Side-chain swaps in a minibinder against a bacterial DUF3795 protein

A loop tyrosine marks the binding site on this target, a bacterial DUF3795 domain-containing protein, and two helices of an 82-residue minibinder gather around its ring. All structures and outcomes here are computed predictions, and none comes from an assay.

Target sequence: MEILSRCGFRCDLCPAYNPNIKSFDDKKEVSEKWQKYFGFYLAPEKVGCDGCINNEAPLDTECRVRPCVNEKKLENCAYCEDFGCDKLKSRMNAFEEVISKFADIPERDYRIFLIPFNSKKHLMEIREHP

Starting binder: MEELVEELNRIAFRFLFNSKADLEEMIEELEELRKKIERRVEEGERRRGENEEAFEEMKYVADIQFELIARLRREVEERLAQ

Modelled complex:
């Protein structure tokens, strides 16, 4: 089932999404790859996320997109008149910045650990196919 | 140590996801966080005889934090220079 966060992350594709975790080795890999690509540390035993929609304790506690989308009563940013605002733009740019910092990203890493966070692509697909 | 790891994660998320983040303030936050972690390691060293394994686990995580702080500070400084 496709599960899109308010800012366009694909939670259903995310390797930290609880339904996608098959073993502790999966958690170890998320911990290692997130440290490599995103520059923060989440211990393997702490890996596990219930997504953006029905999660009372999201990892990003300072997210400004989720409160904005909820206040406007939108499903996600793809439906917003101010699409591309500063709040959303910073989240869309994060994927591009990570990609730009690494010269050689293995195809598997790109597919599993980076594509889920390509919010611009995911949101634009919605806007083009309403 | 968990709370200090979470503190660094919040700083990293602001850098990654917030185009309006005050980069100079972020450098100060990173330096203060590094000092907090150093003090925690020093306290743990003084008490390591009580539980050597717990100290080793905390030290392992602390060393990761020092590396990530240095990396993030370098990235913040590079963006400031732009």
């Amino acid at each position: 089932m496709e599960i899109l966060s308010r800012c366009g992350f694909r939670c259903d594709l995310c390797p930290a999404y609880n339904p996608n975790i098959k073993s502790f080795d999966d958690k170890k890999e998320v911990s290692e790859k997130w440290q490599k690509y995103f520059g923060f540390y989440l211990a393997p035993e702490k890996v596990g996320c219930d997504g953006c929609i029905n999660n009372e304790a999201p990892l990003d506690t300072e997210c400004r997109v989720r409160p904005c989308v909820n206040e406007k009563k939108l499903e996600n940013c793809a439906y917003c008149e101010d699409f591309g605002c500063d709040k959303l733009k910073s989240r869309m740019n994060a994927f591009e910045e990570v990609i730009s910092k690494f010269a050689d990203i293995p195809e598997r890493d790109y597919r599993i650990f980076l594509i889920p966070f390509n919010s611009k692509k995911h949101l634009m697909e919605i806007r083009e196919h309403p | 140590m968990e709370e200090l790891v979470e503190e660094l994660n919040r700083i990293a998320f602001r850098f990654l996801f917030n185009s309006k983040a005050d980069l100079e303030e972020m450098i100060e936050e990173l330096e203060e966080l590094r000092k907090k972690i150093e003090r925690r390691v020093e306290e743990g060293e003084r008490r390591r005889g009580e539980n050597e394994e717990a100290f080793e686990e905390m030290k392992y995580v602390a060393d990761i934090q020092f590396e990530l702080i240095a990396r993030l500070r370098r990235e913040v400084e590079e963006r400031l220079a732009q």

The tyrosine is the target's Tyr41, contacted by Val5 on binder helix 1 and by Val61, Ile64 and Leu68 on helix 3. Binder Asn9 hydrogen-bonds to its backbone and, with Phe13, lies against target Phe40. Further along, binder Phe17 meets target Phe9, Arg91 and Ala94. Each mutant is compared with the baseline, the best design up to that point, which is initially the starting binder.

Mutant 1. R71M comes out far behind in the prediction. Arg71, on binder helix 3, hydrogen-bonds to the backbone of target Gln35 and Lys36, near a helix end where carbonyl oxygens tend to be available. Methionine is long but has no side-chain donor, which may be why the mutant cannot be placed reliably on the target.

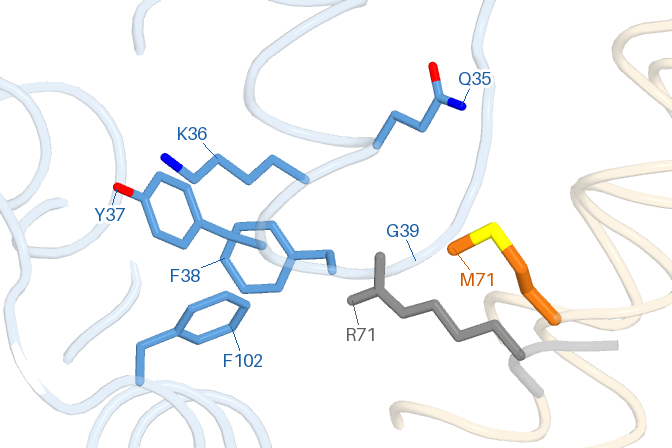
R71M beside target Gln35 and Lys36, with the old side chain gray, the new one orange and target residues blue. Here and below, any dashes link polar atoms that lie close in one sampled model; the description keeps to bonds found in a majority of the models.

Mutant 2. V5A+R71L is predicted to destabilize the complex severely, leaving the binding mode uncertain. Alanine shortens the helix 1 side chain that touches target Tyr41, while leucine cannot make Arg71's backbone hydrogen bonds. Their effects are not separated, although the loss at position 71 echoes mutant 1.

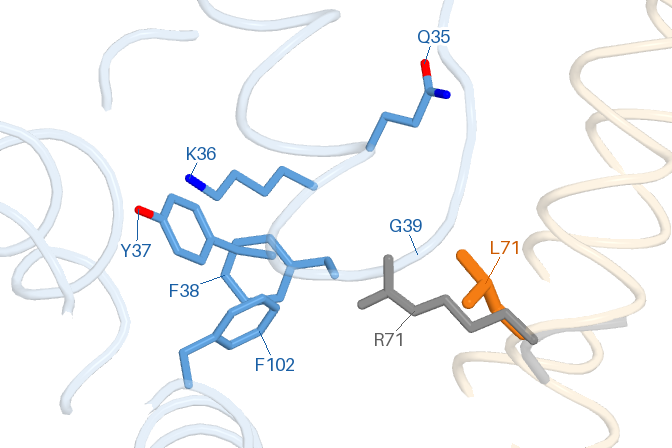
R71L near target Gln35 and Lys36, with the mutant laid onto the earlier design's pose.

Mutant 3. With L16F, the binder falls far behind in the prediction and has no dependable placement. Leu16, on helix 1, only grazes target Phe38, Ser90 and Ala94. Such light contact need not mean spare room, and a rigid ring may be too bulky here.

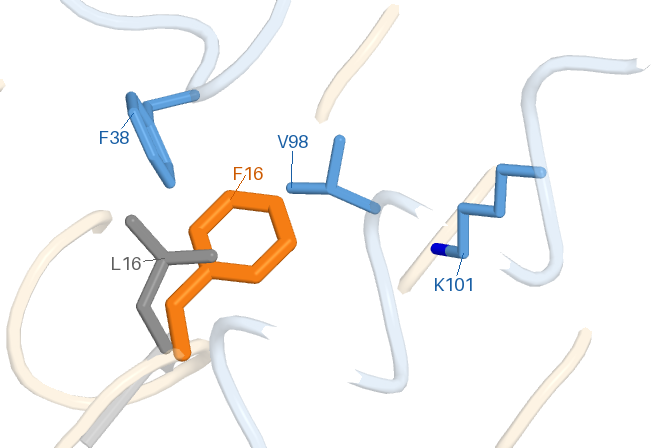
L16F with target Phe38, Val98 and Lys101.

Mutant 4. S19D is predicted to stabilize the complex and becomes the baseline. Ser19, in the binder loop after helix 1, merely brushes target Asp86 and Ser90. Aspartate forms a salt bridge with target Arg64, rests against Asp86 and Lys87, and makes a backbone hydrogen bond to Ser90. These gains apparently outweigh the nearby negative charge of Asp86. Binder Lys20 also reaches target Arg64, and Arg71 adds a hydrogen bond to the target's Tyr37 backbone.

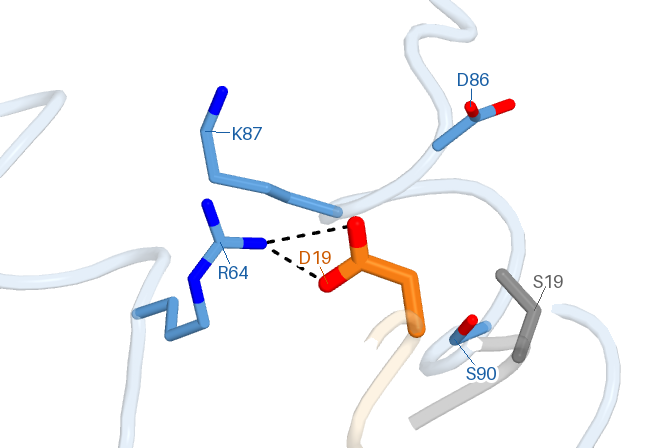
S19D among target Arg64, Asp86, Lys87 and Ser90.

Mutant 5. F13L+D19P comes out a long way behind in the prediction. Binder Phe13 covers target Phe40, Leu59 and Asp60, whereas leucine just skims Asp60. Proline gives up Asp19's salt bridge and hydrogen bond, retaining a faint contact with target Ser90. Binder Arg14 also loses target Glu62, and Phe17 loses target Phe9, despite new contacts from Arg10 and the Phe17 backbone. Either swap could be responsible.

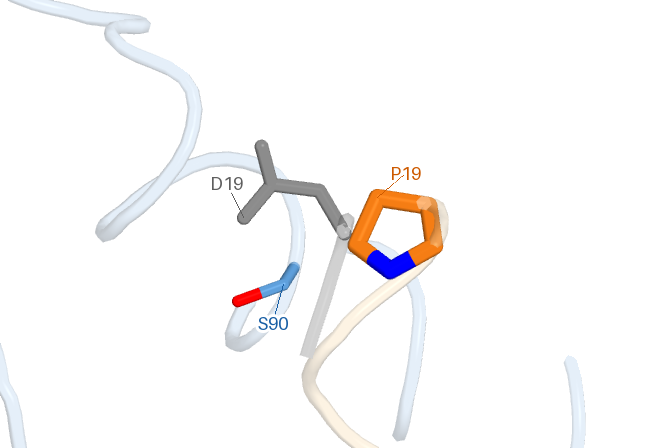
D19P near target Ser90, with the old binder laid onto the new pose.

Mutant 6. L68F is predicted to destabilize the complex strongly. Leu68, on binder helix 3, nestles among target Gln35, Gly39, Phe40 and Tyr41. Phenylalanine preserves the hydrophobic character, yet no convincing pose emerges, suggesting that size and shape also matter in this hollow.

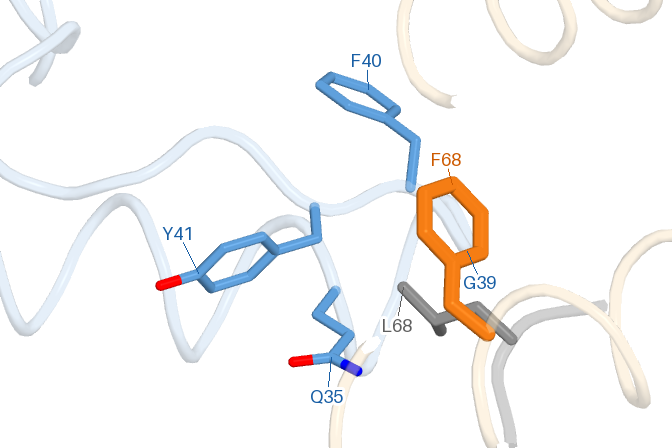
L68F against target Gln35, Gly39, Phe40 and Tyr41.

Mutant 7. E57H comes out about level in the prediction and is not kept. Neither glutamate nor histidine at this helix 3 position makes lasting contact with the target, consistent with the charge here mattering little.

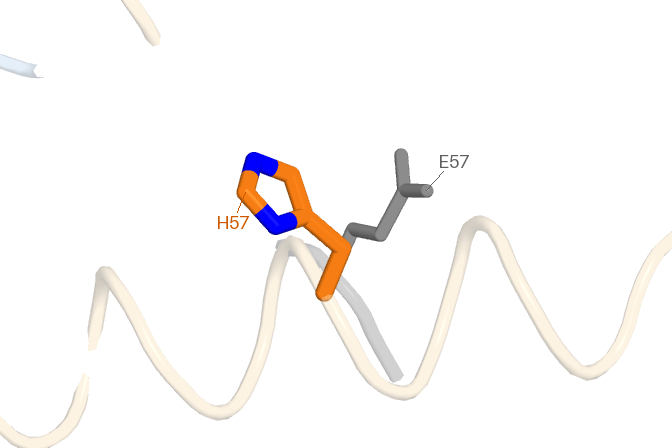
E57H, with no target residue close enough to be drawn.

Mutant 8. L68E leaves the binder far behind in the prediction, with its position on the target unresolved. A carboxylate replaces the leucine that lies against target Gly39, Phe40 and Tyr41. Shielding that charge from water, with no positive partner among leucine's contacts, is probably costly.

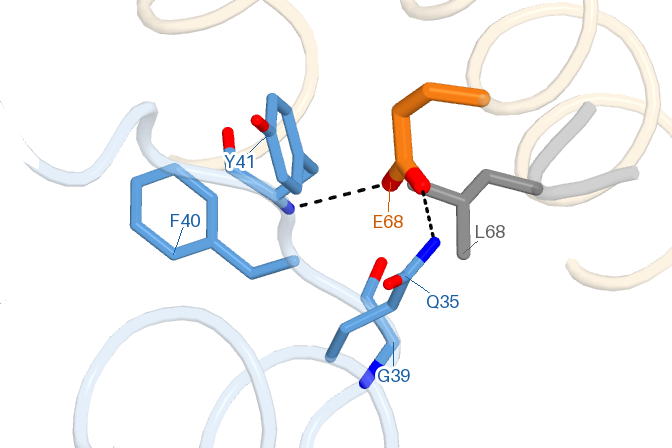
L68E with target Gln35, Gly39, Phe40 and Tyr41.

Mutant 9. F13M is predicted to destabilize the complex. Methionine on binder helix 1 still reaches target Phe40 and Asp60 but loses Leu59. A flexible chain seems to cover this patch less fully than a broad ring, in keeping with leucine's sparse contact in mutant 5.

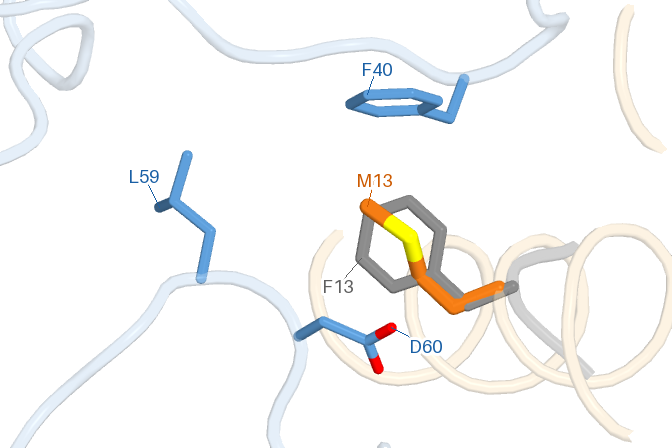
F13M beside target Phe40, Leu59 and Asp60.

Mutant 10. For F17W+E75Q, the predicted result is a large destabilization. Tryptophan on binder helix 1 keeps Phe17's contact with target Arg91 but loses Phe9 and Ala94, perhaps because the larger ring cannot seat as deeply. On helix 3, glutamine still touches target Lys101 but lacks the charge for Glu75's salt bridge. The cost cannot be divided between the swaps.

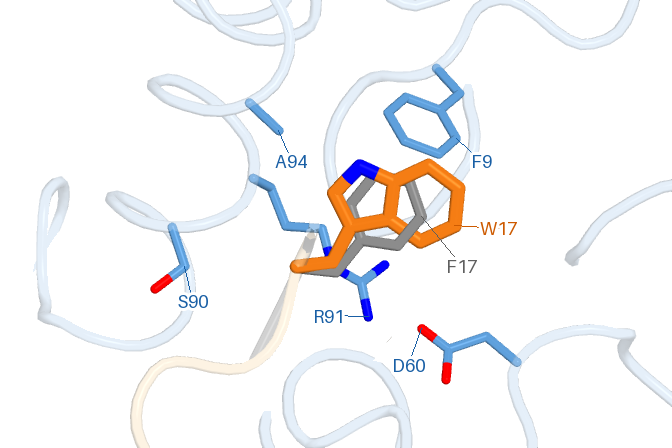
F17W with target Phe9, Arg91 and Ala94.

Mutant 11. I64L comes out far behind in the prediction. Leucine preserves binder Ile64's contact with target Tyr41 and adds Gln35. Further along helix 3, however, Arg71 loses its hydrogen bond to target Tyr37, and Glu75 no longer lies against target Lys101. The different branching may shift the helix, though these changes hardly explain so large a drop.

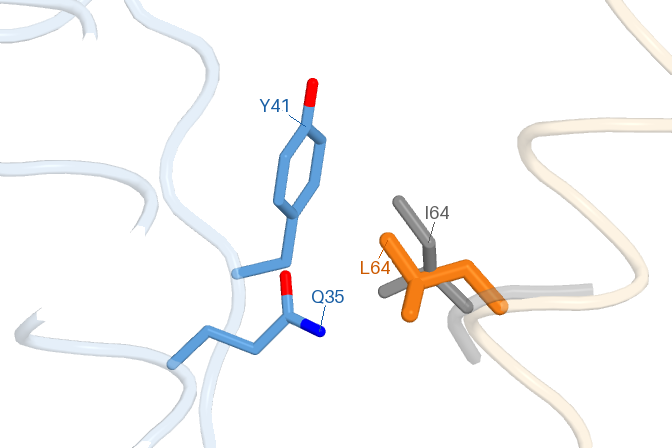
I64L next to target Gln35 and Tyr41.

Mutant 12. L68P is predicted to destabilize the complex greatly, and no trustworthy pose remains. Proline lacks leucine's reach toward target Phe40 and Tyr41, and it also disrupts helical backbone hydrogen bonding. With a ring, an acid and proline all faring badly, this position appears to need leucine's particular fit.

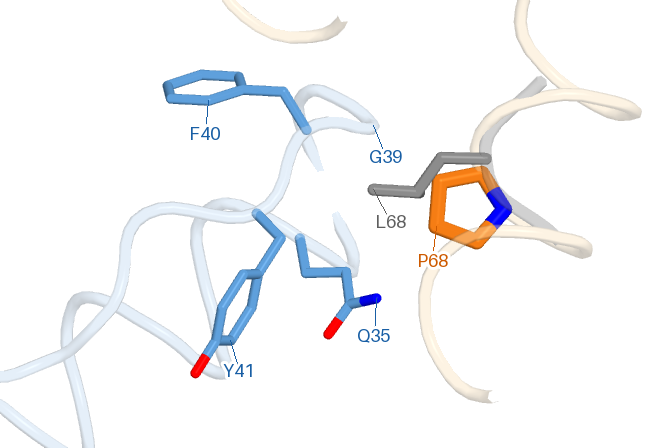
L68P facing target Gln35, Gly39, Phe40 and Tyr41.

Mutant 13. The prediction puts F17R behind the baseline. Arginine abandons the ring's contacts with target Phe9, Arg91 and Ala94 and brings a positive charge near target Arg64. Binder Phe13 slips off target Leu59 and Asp60, and Arg14 lies less closely against Glu62. Binder Arg10 and Leu16 pick up target Glu62 and Glu97, respectively, but apparently cannot offset the lost packing and likely repulsion.

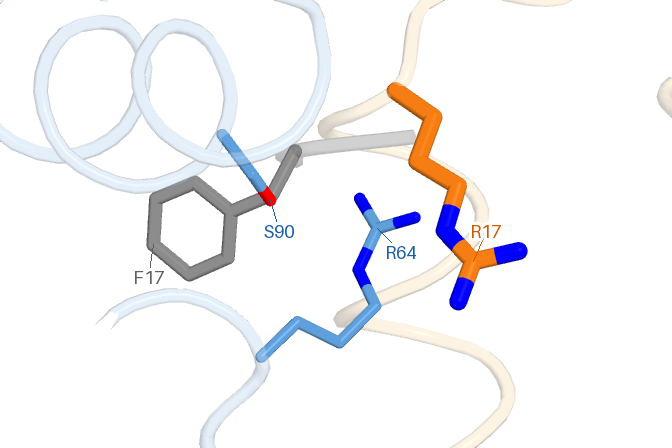
R17 from the F17R swap near target Arg64 and Ser90, with the old binder laid onto the new pose.

Mutant 14. N18D comes out ahead in the prediction and joins S19D in the baseline. Asn18, in the binder loop, has only glancing contact with target Glu62, Arg64 and Ser90. Aspartate, nearly identical in size, forms a salt bridge with Arg64 alongside Asp19. That attraction plausibly outweighs binder Arg14's looser contact with target Glu62 and the loss of Arg71's hydrogen bond to target Tyr37.

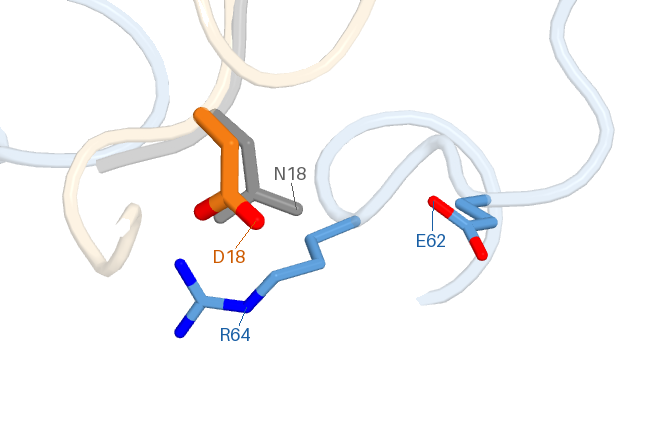
N18D beside target Glu62 and Arg64.

Mutant 15. L16F+D19E is predicted to destabilize the complex sharply, with no reliable arrangement of the chains. Glutamate retains the charge of binder Asp19 but lengthens its reach near target Arg64 and Asp86. L16F already fares very badly alone in mutant 3, so this result says little about glutamate itself.

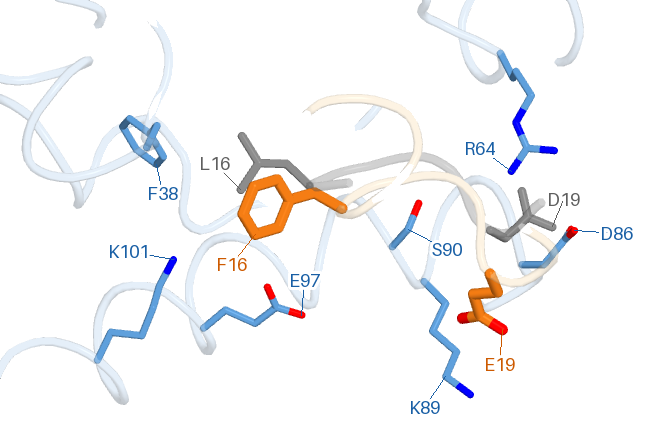
L16F+D19E with target Phe38, Arg64, Asp86 and Ser90.

Mutant 16. A12V+F13H finishes far behind in the prediction. On binder helix 1, valine presses against target Gly39 and Phe40, which alanine scarcely reaches. Histidine trades Phe13's packing for a hydrogen bond to target Asp60 and contact with Glu62. Binder Arg14 loses its salt bridge, Phe17 leaves target Phe9, and Asp19 leaves target Lys87. Crowding by valine, the more polar ring, or both could account for this.

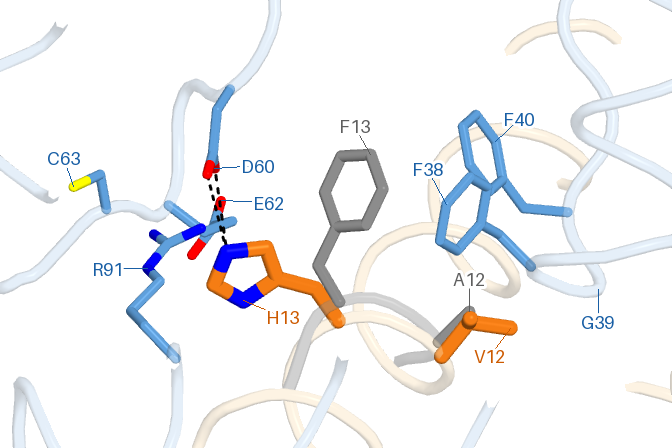
A12V+F13H with target Gly39, Phe40, Asp60 and Glu62.

Mutant 17. A large destabilization is predicted for I64S, whose binding mode is unsettled. Small, polar serine is unlikely to cover target Tyr41 as binder Ile64 does. Together with mutant 11, this suggests that the position needs both hydrophobic bulk and isoleucine's shape.

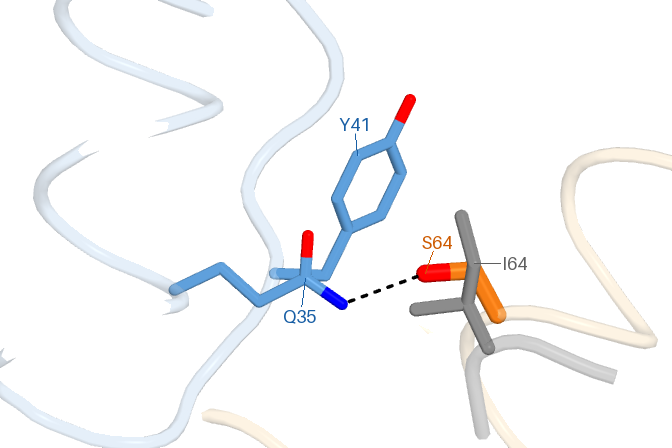
I64S near target Gln35 and Tyr41.

Mutant 18. L8H+E77L is predicted to stabilize the complex, and both swaps enter the baseline. Leu8, on binder helix 1, has no persistent target contact, whereas histidine lies against target Phe40. Position 77, on helix 3, stays clear of the target with either side chain. The new ring contact is a plausible explanation, but neither swap is tested alone, and Leu77 could act through the binder's own fold.

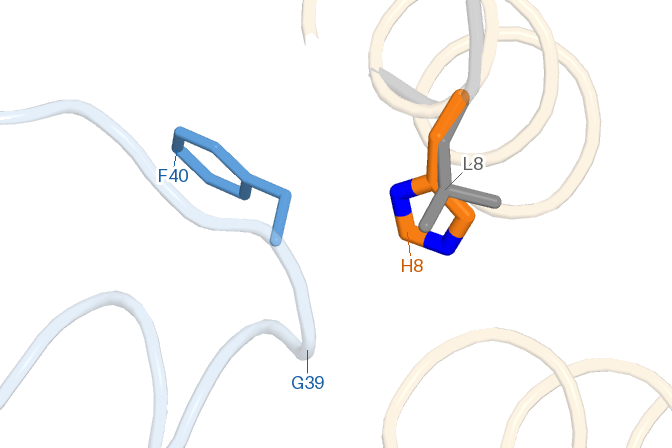
L8H beside target Gly39 and Phe40.

Mutant 19. R10K is predicted to leave the complex essentially unchanged and is not carried forward. Arginine and lysine on binder helix 1 both just brush target Thr61 and Glu62, so the swap preserves the charge and the slight contact.

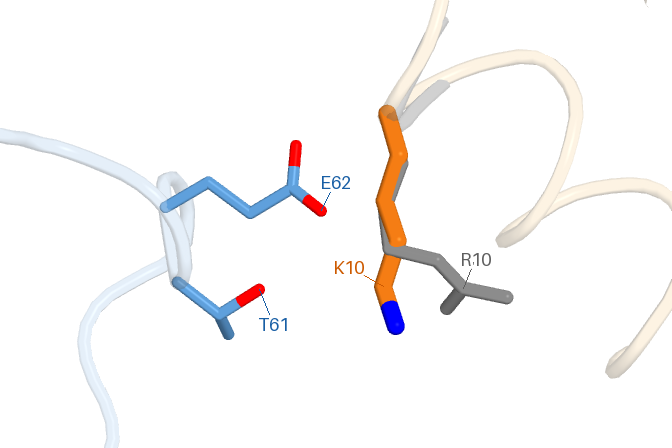
R10K near target Thr61 and Glu62.

The best design overall is mutant 18, carrying L8H+N18D+S19D+E77L. It comes out far ahead of the starting binder in the prediction, and its interface is modelled with confidence.

Final binder: MEELVEEHNRIAFRFLFDDKADLEEMIEELEELRKKIERRVEEGERRRGENEEAFEEMKYVADIQFELIARLRREVLERLAQ

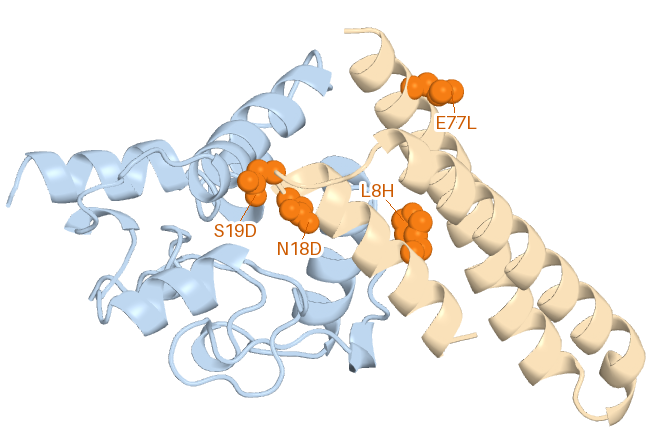
The whole final complex, with the target pale blue, the binder pale orange and side chains that differ from the start as orange spheres.

The predictions favor closely fitted hydrophobic side chains around the target's Gly39–Tyr41 loop. Binder Ile64 and Leu68 accept none of the replacements tried, even hydrophobic ones. Val5, Asn9 and Val61 complete this region, and His8 may usefully extend it. Phenylalanine is favored at binder position 13, over target Phe40 and Leu59, and at 17, against target Phe9, Arg91 and Ala94.

Among polar contacts, the predictions favor aspartates at binder positions 18 and 19, facing target Arg64, and an arginine at 71 to donate hydrogen bonds to the target's Gln35 and Lys36 backbone. Binder Glu2, Arg14, Glu75 and Arg79 pair with target Lys46, Glu62, Lys101 and Glu97, respectively, though none is tested in isolation. Positions 10 and 57 tolerate the swaps tried. The computed results argue against a bulky ring at 16 or 68, charge or proline at 68, a small polar residue at 64, a nonpolar one at 71, and a positive charge at 17 near the target's Arg64.